# Designing a nanobody against a NadR/Ttd14 AAA domain-containing protein

The target was a NadR/Ttd14 AAA domain-containing protein from Chloroflexota.

Target sequence: MTNTPPTIAVVGPCASGKSTLIEKLKKRGYTAKHIAQEHSFVPDLWRKRAEPDVLIYLDVSFEESKQRQNISESPKSLYKNQIERLRHAREHADLFLNTTNLTPGEVFQQVQEYINQLKL

Starting nanobody, numbered sequentially along the chain: QVQLVESGGGLVQAGGSLRLSCGASGTTLRIDFMGWYRQASGKQRELVASITYRGRTNYADSVKGRFTISRDNAKNTVYLQMNSLKPEDTAVYYCKAILVRGGILQHYWGQGTQVTVSS

All structures and effects on binding were computed, not measured.

## CDR3 along the target's strand and helix

Trial 1 made the CDR3 mutation V100F, and predicted binding was essentially unchanged. The binder's Val100 had rested against Leu97 on a target strand. Phenylalanine kept that contact and reached target Asn98 and Leu102, but covering more surface brought no evident benefit. The starting nanobody remained the reference, meaning the best design so far, from which each trial was made and against which it was compared.

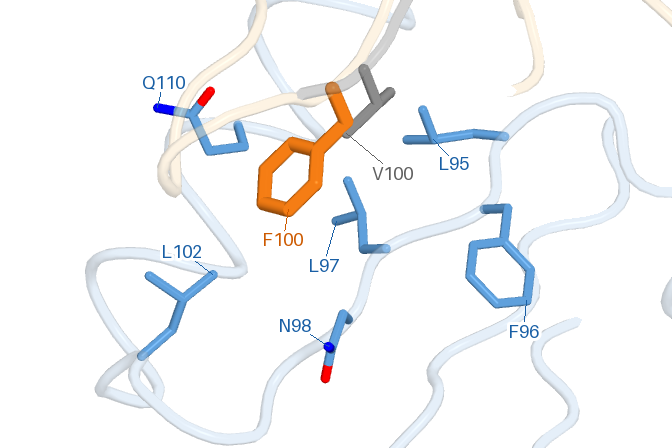
V100F beside target Leu97, Asn98 and Leu102, with the old side chain in gray, the new one in orange and target residues in blue. These views use one predicted model apiece and draw its polar contacts as dashes; a bond that most other predictions lack is treated as absent in the text.

Trial 2, L105I in CDR3, was predicted to diminish binding and was dropped. Both residues hydrogen-bonded through their backbone to Gln110 on a target helix and lay against its Glu113 and Tyr114. Isoleucine even added packing against target Gln110, so the contacts did not explain the loss.

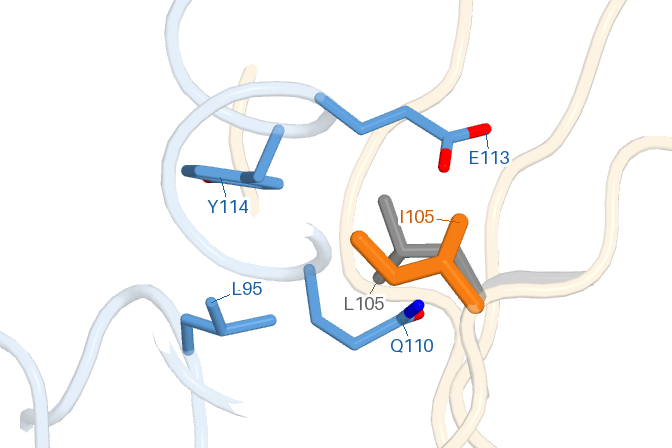
L105I beside target Gln110, Glu113 and Tyr114.

## The acidic patch and its surroundings

Trial 3 introduced T52R in CDR2, and predicted binding was improved. The binder's Thr52 had hydrogen-bonded to target Asp94. Arginine formed a salt bridge with that aspartate, packed against it and target Leu118, and hydrogen-bonded to the backbone of target Asp53. Its length and positive charge probably suited these acidic loop residues. This design became the reference.

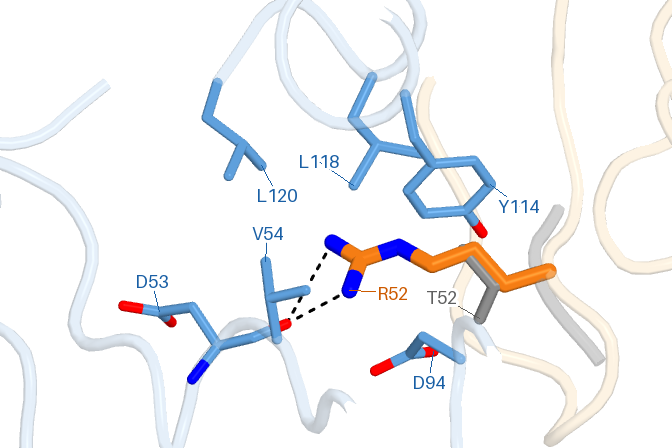
T52R among target Asp53, Asp94 and Leu118.

For trial 4, F33R/N58H/K96R/G103F, the predicted effect was strongly negative. In the reference, binder Phe33 lay against target Gln117 and Leu118, and binder Lys96 hydrogen-bonded to that glutamine, while binder Asn58 and Gly103 only grazed the surface. The variant could not be placed reliably on the target, and no single mutation could be blamed. All were discarded.

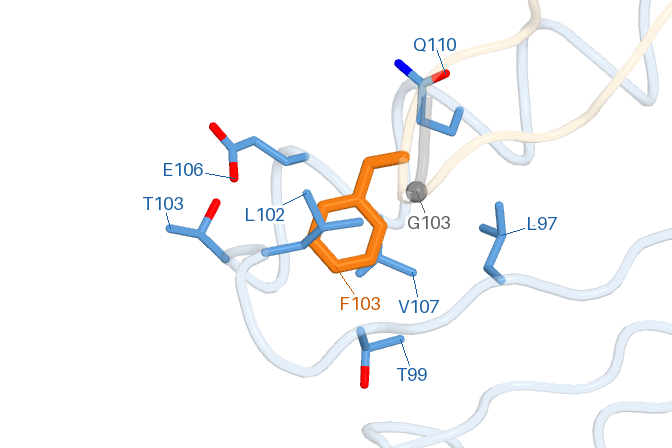
G103F near target Leu97, Leu102 and Gln110, with the variant laid onto the earlier design's pose.

In trial 5, the CDR2 mutation R56F was expected to hurt. The binder's Arg56 had engaged target Asp53 through packing, a salt bridge and a hydrogen bond to its backbone. Phenylalanine made no lasting contact, and binder Arg54 lost its bond to the backbone of target Pro52. Losing these polar interactions was the likely cost in this reference, which stayed unchanged.

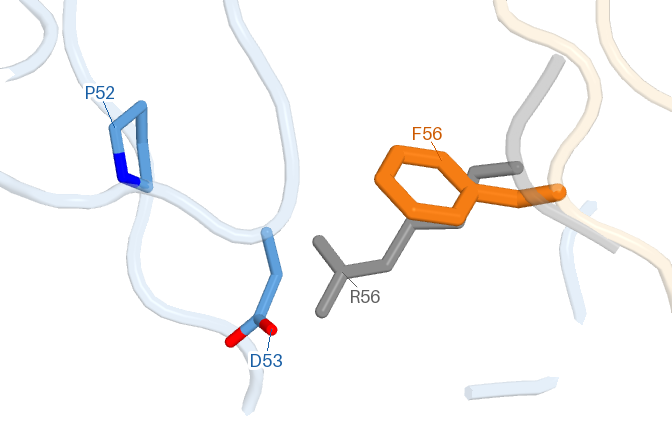
R56F beside target Pro52 and Asp53.

## The target's exposed backbone

Trial 6 tested V100T in CDR3, which was predicted to boost binding. Threonine, similar in shape to valine, preserved the packing against target Leu97 and added a hydrogen bond to the backbone of target Phe96. Binder Asp32 also settled against target Leu95 and Tyr114. Since phenylalanine had made no difference here, a well-placed hydroxyl seemed more useful than extra bulk. V100T joined T52R in the reference.

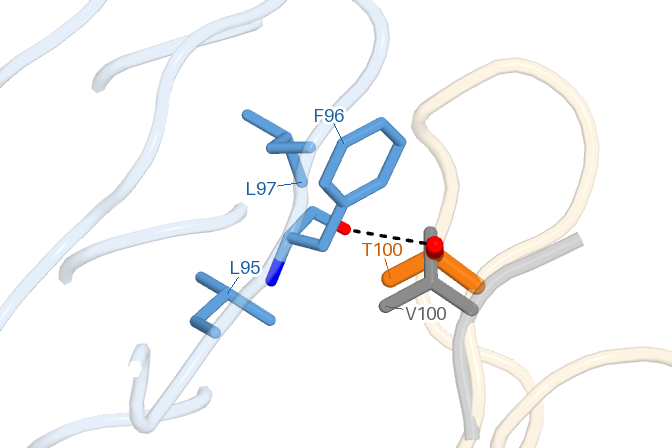
V100T against target Leu95, Phe96 and Leu97.

Trial 7 combined T28D/Y53R/R56F/L99N, and the set was expected to help. The binder's Tyr53 had only brushed target Glu91 and Ala93, whereas Arg53 hydrogen-bonded to that glutamate's backbone. Binder positions 28 and 99 had no stable contact before or after, and Phe56 gave up the arginine's bonds to the target backbone at Pro52 and Asp53. Y53R was a plausible contributor, but no variant isolated it. The whole set entered the reference, including R56F, which had been unfavorable alone.

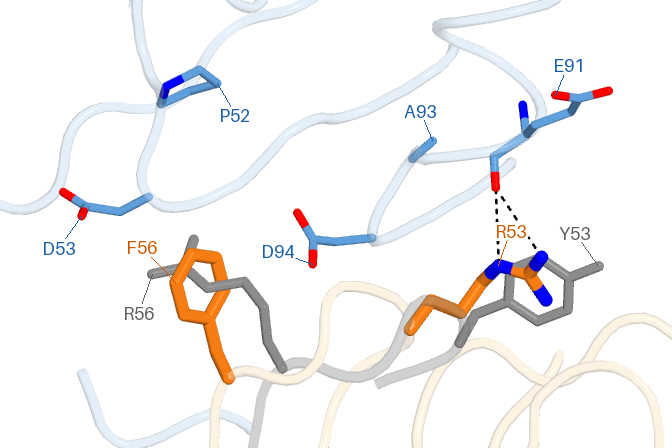
R56F and Y53R with target Pro52, Asp53, Glu91 and Ala93.

With R52K/R53Y/I98L/G103L in trial 8, predicted binding was greatly reduced. Binder Lys52 kept the salt bridge to target Asp94 but lost contact with target Leu118, and Tyr53 gave up the bond to target Glu91. In CDR3, Leu98 packed against target Tyr114 and Gln117 as isoleucine had, and Leu103 hardly met the target. Binder Asp32 also lost its backbone hydrogen bond to target Tyr114. The damage could not be assigned to one mutation, and none was kept.

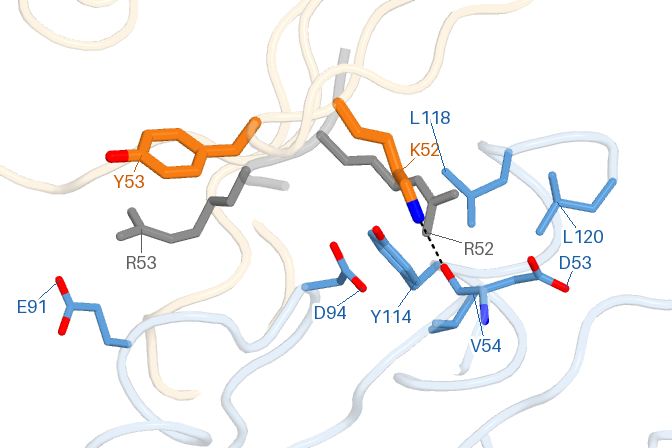
R52K and R53Y with target Asp53, Glu91, Asp94 and Leu118.

## CDR1 between the strand and the helix

Trial 9, D32L in CDR1, was predicted to diminish binding sharply and was rejected. The binder's Asp32 had nestled against target Asp94, Leu95 and Tyr114, with its backbone hydrogen-bonded to the tyrosine. Leucine held none of these contacts, and binder Arg30 lost its bonds to the backbone of target Arg90 and Ala93. The hydrophobic replacement appeared to unsettle the surrounding loop as well.

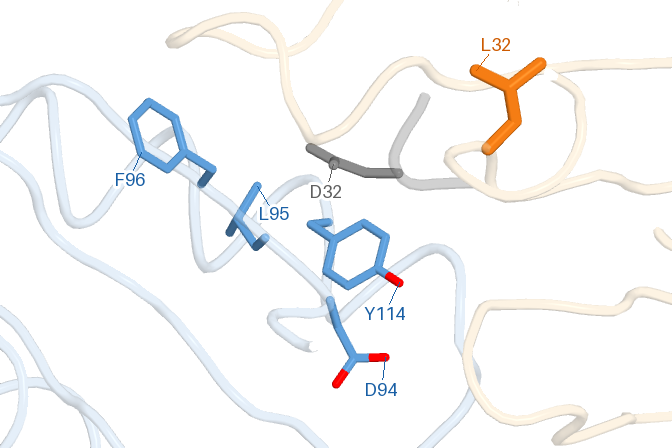
D32L beside target Asp94, Leu95 and Tyr114.

Trial 10 tried D32T, and the predicted effect was again strongly negative. Threonine retained the backbone bond to target Tyr114 and added a bond to the backbone of target Asp94, but no longer touched target Leu95. Binder Phe33 lost contact with target Tyr114, and binder Thr100 lost its bond to target Phe96. A side chain branched close to the backbone may have disturbed these neighbors. The reference kept Asp32.

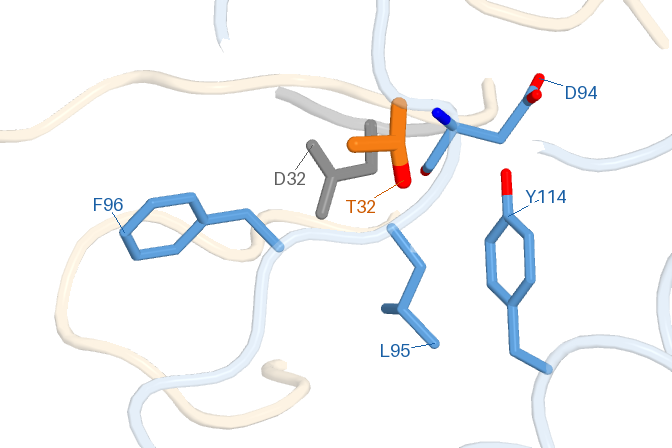
D32T beside target Asp94, Leu95, Phe96 and Tyr114.

The mutations of trial 11, D32N/F33Y/R54S/L105T, were expected to hurt badly. In the reference, binder Asp32, Phe33 and Leu105 all leaned on target Tyr114, while binder Arg54 formed a salt bridge with target Asp94. No trustworthy arrangement of the new complex emerged. Altering contacts in all the CDRs at once may have removed too much support, and the set was discarded.

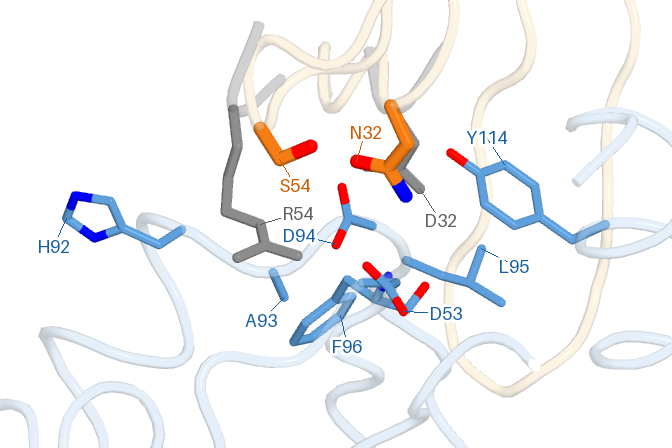
R54S and D32N near target Asp53, Asp94 and Tyr114, with the variant superimposed on the earlier design's pose.

## The target loops facing CDR3 and CDR2

After I104H in trial 12, predicted binding was about the same. Ile104 in CDR3 had touched target Leu102 and Gln110, and histidine kept only the glutamine contact. This suggested that hydrophobic contact with that leucine was not essential. The reference retained Ile104.

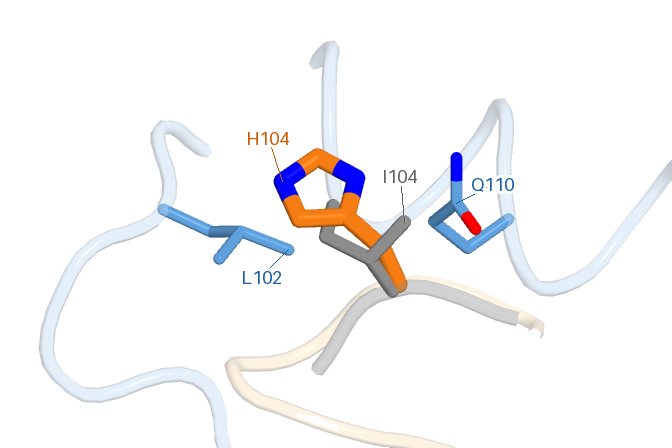
I104H beside target Leu102 and Gln110.

Trial 13 made R54I in CDR2, and predicted binding was reduced. The binder's Arg54 had lain against target Trp46 and His92, hydrogen-bonded to the backbone of target Pro52 and Asp53, and formed a salt bridge with target Asp94. Isoleucine preserved only the histidine contact, presumably because it lacked the reach, charge and hydrogen-bond donors for the rest. The arginine stayed.

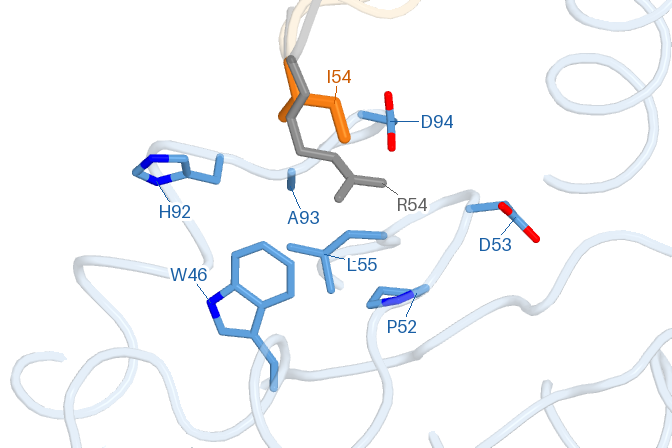
R54I among target Trp46, Pro52, Asp53, His92 and Asp94.

In trial 14, G103F alone had a large negative predicted effect and was not kept. Gly103 in CDR3 had skimmed target Leu97, Asn98, Leu102 and Gln110. Phenylalanine packed against the asparagine, but CDR1 contacts changed too. Binder Phe33 came away from target Tyr114 and Leu118, while binder Asp32 traded its backbone bond to that tyrosine for a side-chain bond and approached the like charge of target Asp94. Making room for the ring probably shifted the binder.

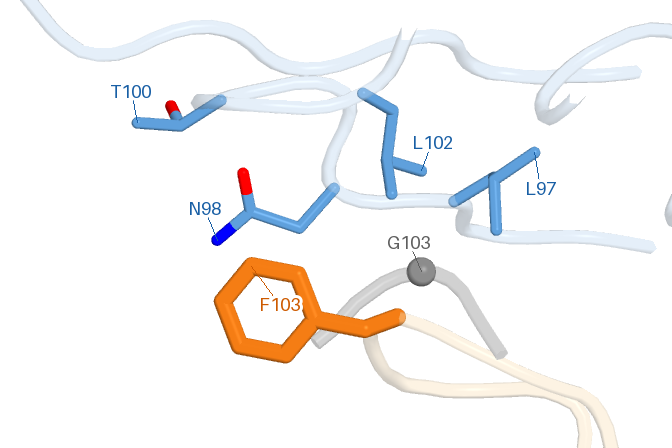
G103F beside target Leu97, Asn98 and Leu102.

## The strand and its flanking loops

Trial 15 introduced D32E in CDR1, with a roughly neutral predicted effect. Glutamate preserved the aspartate's contacts with target Asp94, Leu95 and Tyr114 and added a hydrogen bond to the backbone of target Phe96. Set beside leucine and threonine, it suggested that this position needed to hold those original contacts together, which either acidic residue could do. The reference was unchanged.

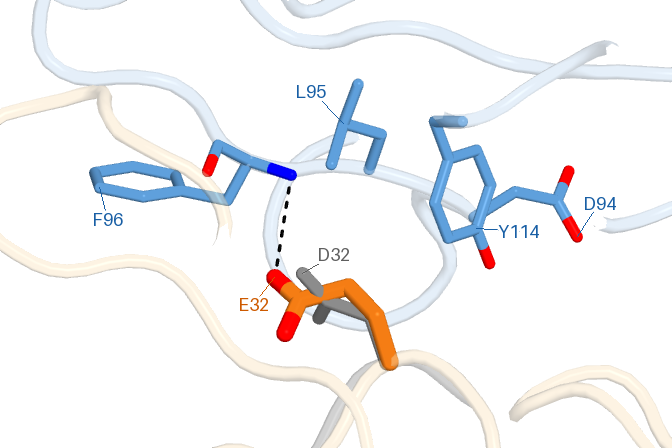
D32E beside target Asp94, Leu95, Phe96 and Tyr114.

Trial 16, G103Y in CDR3, was predicted to diminish binding severely and was dropped. Where glycine had made only glancing contact, tyrosine packed against target Asn98 and hydrogen-bonded to it. Yet binder Asp32 and Phe33 were disturbed just as with G103F. A local hydrogen bond apparently could not repay the disruption around target Tyr114.

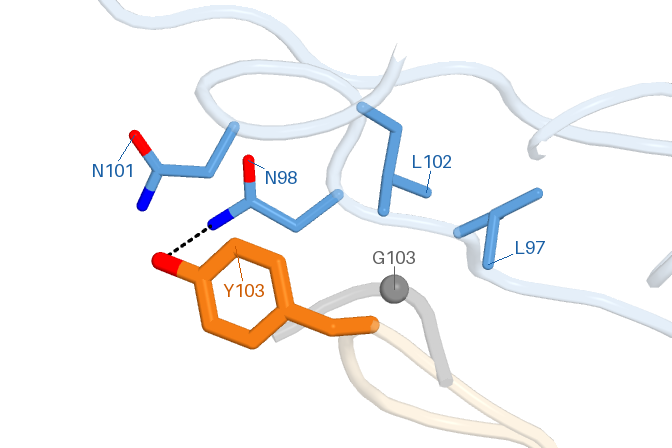
G103Y beside target Leu97, Asn98 and Leu102.

Trial 17 combined R52Q/F56G/G103A/I104F, and predicted binding was much reduced. Binder Gln52 still lay against target Asp94 and Leu118 but lacked the arginine's salt bridge and its bond to the backbone of target Asp53. Binder Gly56 lost the phenylalanine's faint contacts. In CDR3, Ala103 met target Leu102, and Phe104 kept the isoleucine's partners. Binder Asp32, Phe33 and Ile98 all lost packing against target Tyr114. Both the lost charge and the loosened packing may have mattered, but the mutations were not separated, and none was kept.

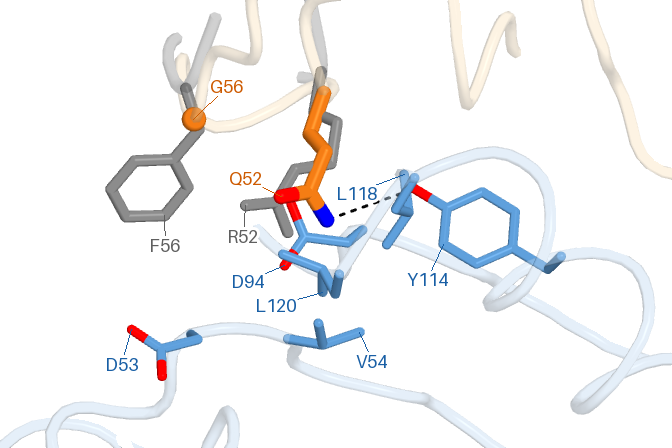
R52Q and F56G with target Asp53, Asp94, Tyr114 and Leu118.

## The whole interface

The best design was the reference set in trial 7, carrying T28D/T52R/Y53R/R56F/L99N/V100T. Its predicted binding was greatly improved over the start, and its interface was modelled with confidence.

Final sequence: QVQLVESGGGLVQAGGSLRLSCGASGTDLRIDFMGWYRQASGKQRELVASIRRRGFTNYADSVKGRFTISRDNAKNTVYLQMNSLKPEDTAVYYCKAINTRGGILQHYWGQGTQVTVSS

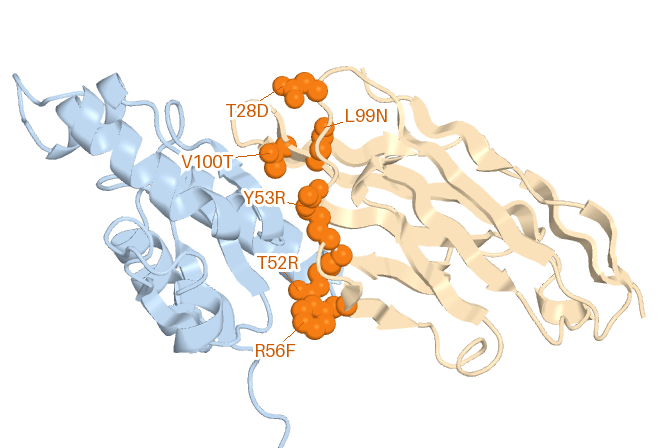
The whole final complex, with the target in pale blue, the binder in pale orange and side chains that differ from the start as orange spheres.

The predictions favored long, positive side chains in CDR2, facing target Asp53 and Asp94. Binder Arg52 and Arg54, each supported by a single-mutation trial, combined a salt bridge with hydrogen bonding to the target's backbone. Binder Arg30 and Arg53 also bonded to backbone nearby, though their separate contributions were untested. Along the target strand, the favored residue at binder position 100 was threonine, a small side chain able to bond to target Phe96 while touching target Leu97.

On the target helix, the modelled interface centered on Tyr114 and Gln117. The binder's hydrophobic Phe33, Ile98 and Leu105 supplied packing, and its Tyr37, Lys96 and His107 added hydrogen bonds to the same helix. The predictions favored aspartate or glutamate at binder position 32 and glycine at 103, while position 104 accepted either isoleucine or histidine.

They disfavored aromatic bulk at binder position 103, leucine or threonine at 32, and isoleucine at 54 or 105. Phenylalanine at 56 was unfavorable alone, despite its place in the best design. Above all, the predictions favored adding polar contacts while preserving the binder's fit around target Tyr114.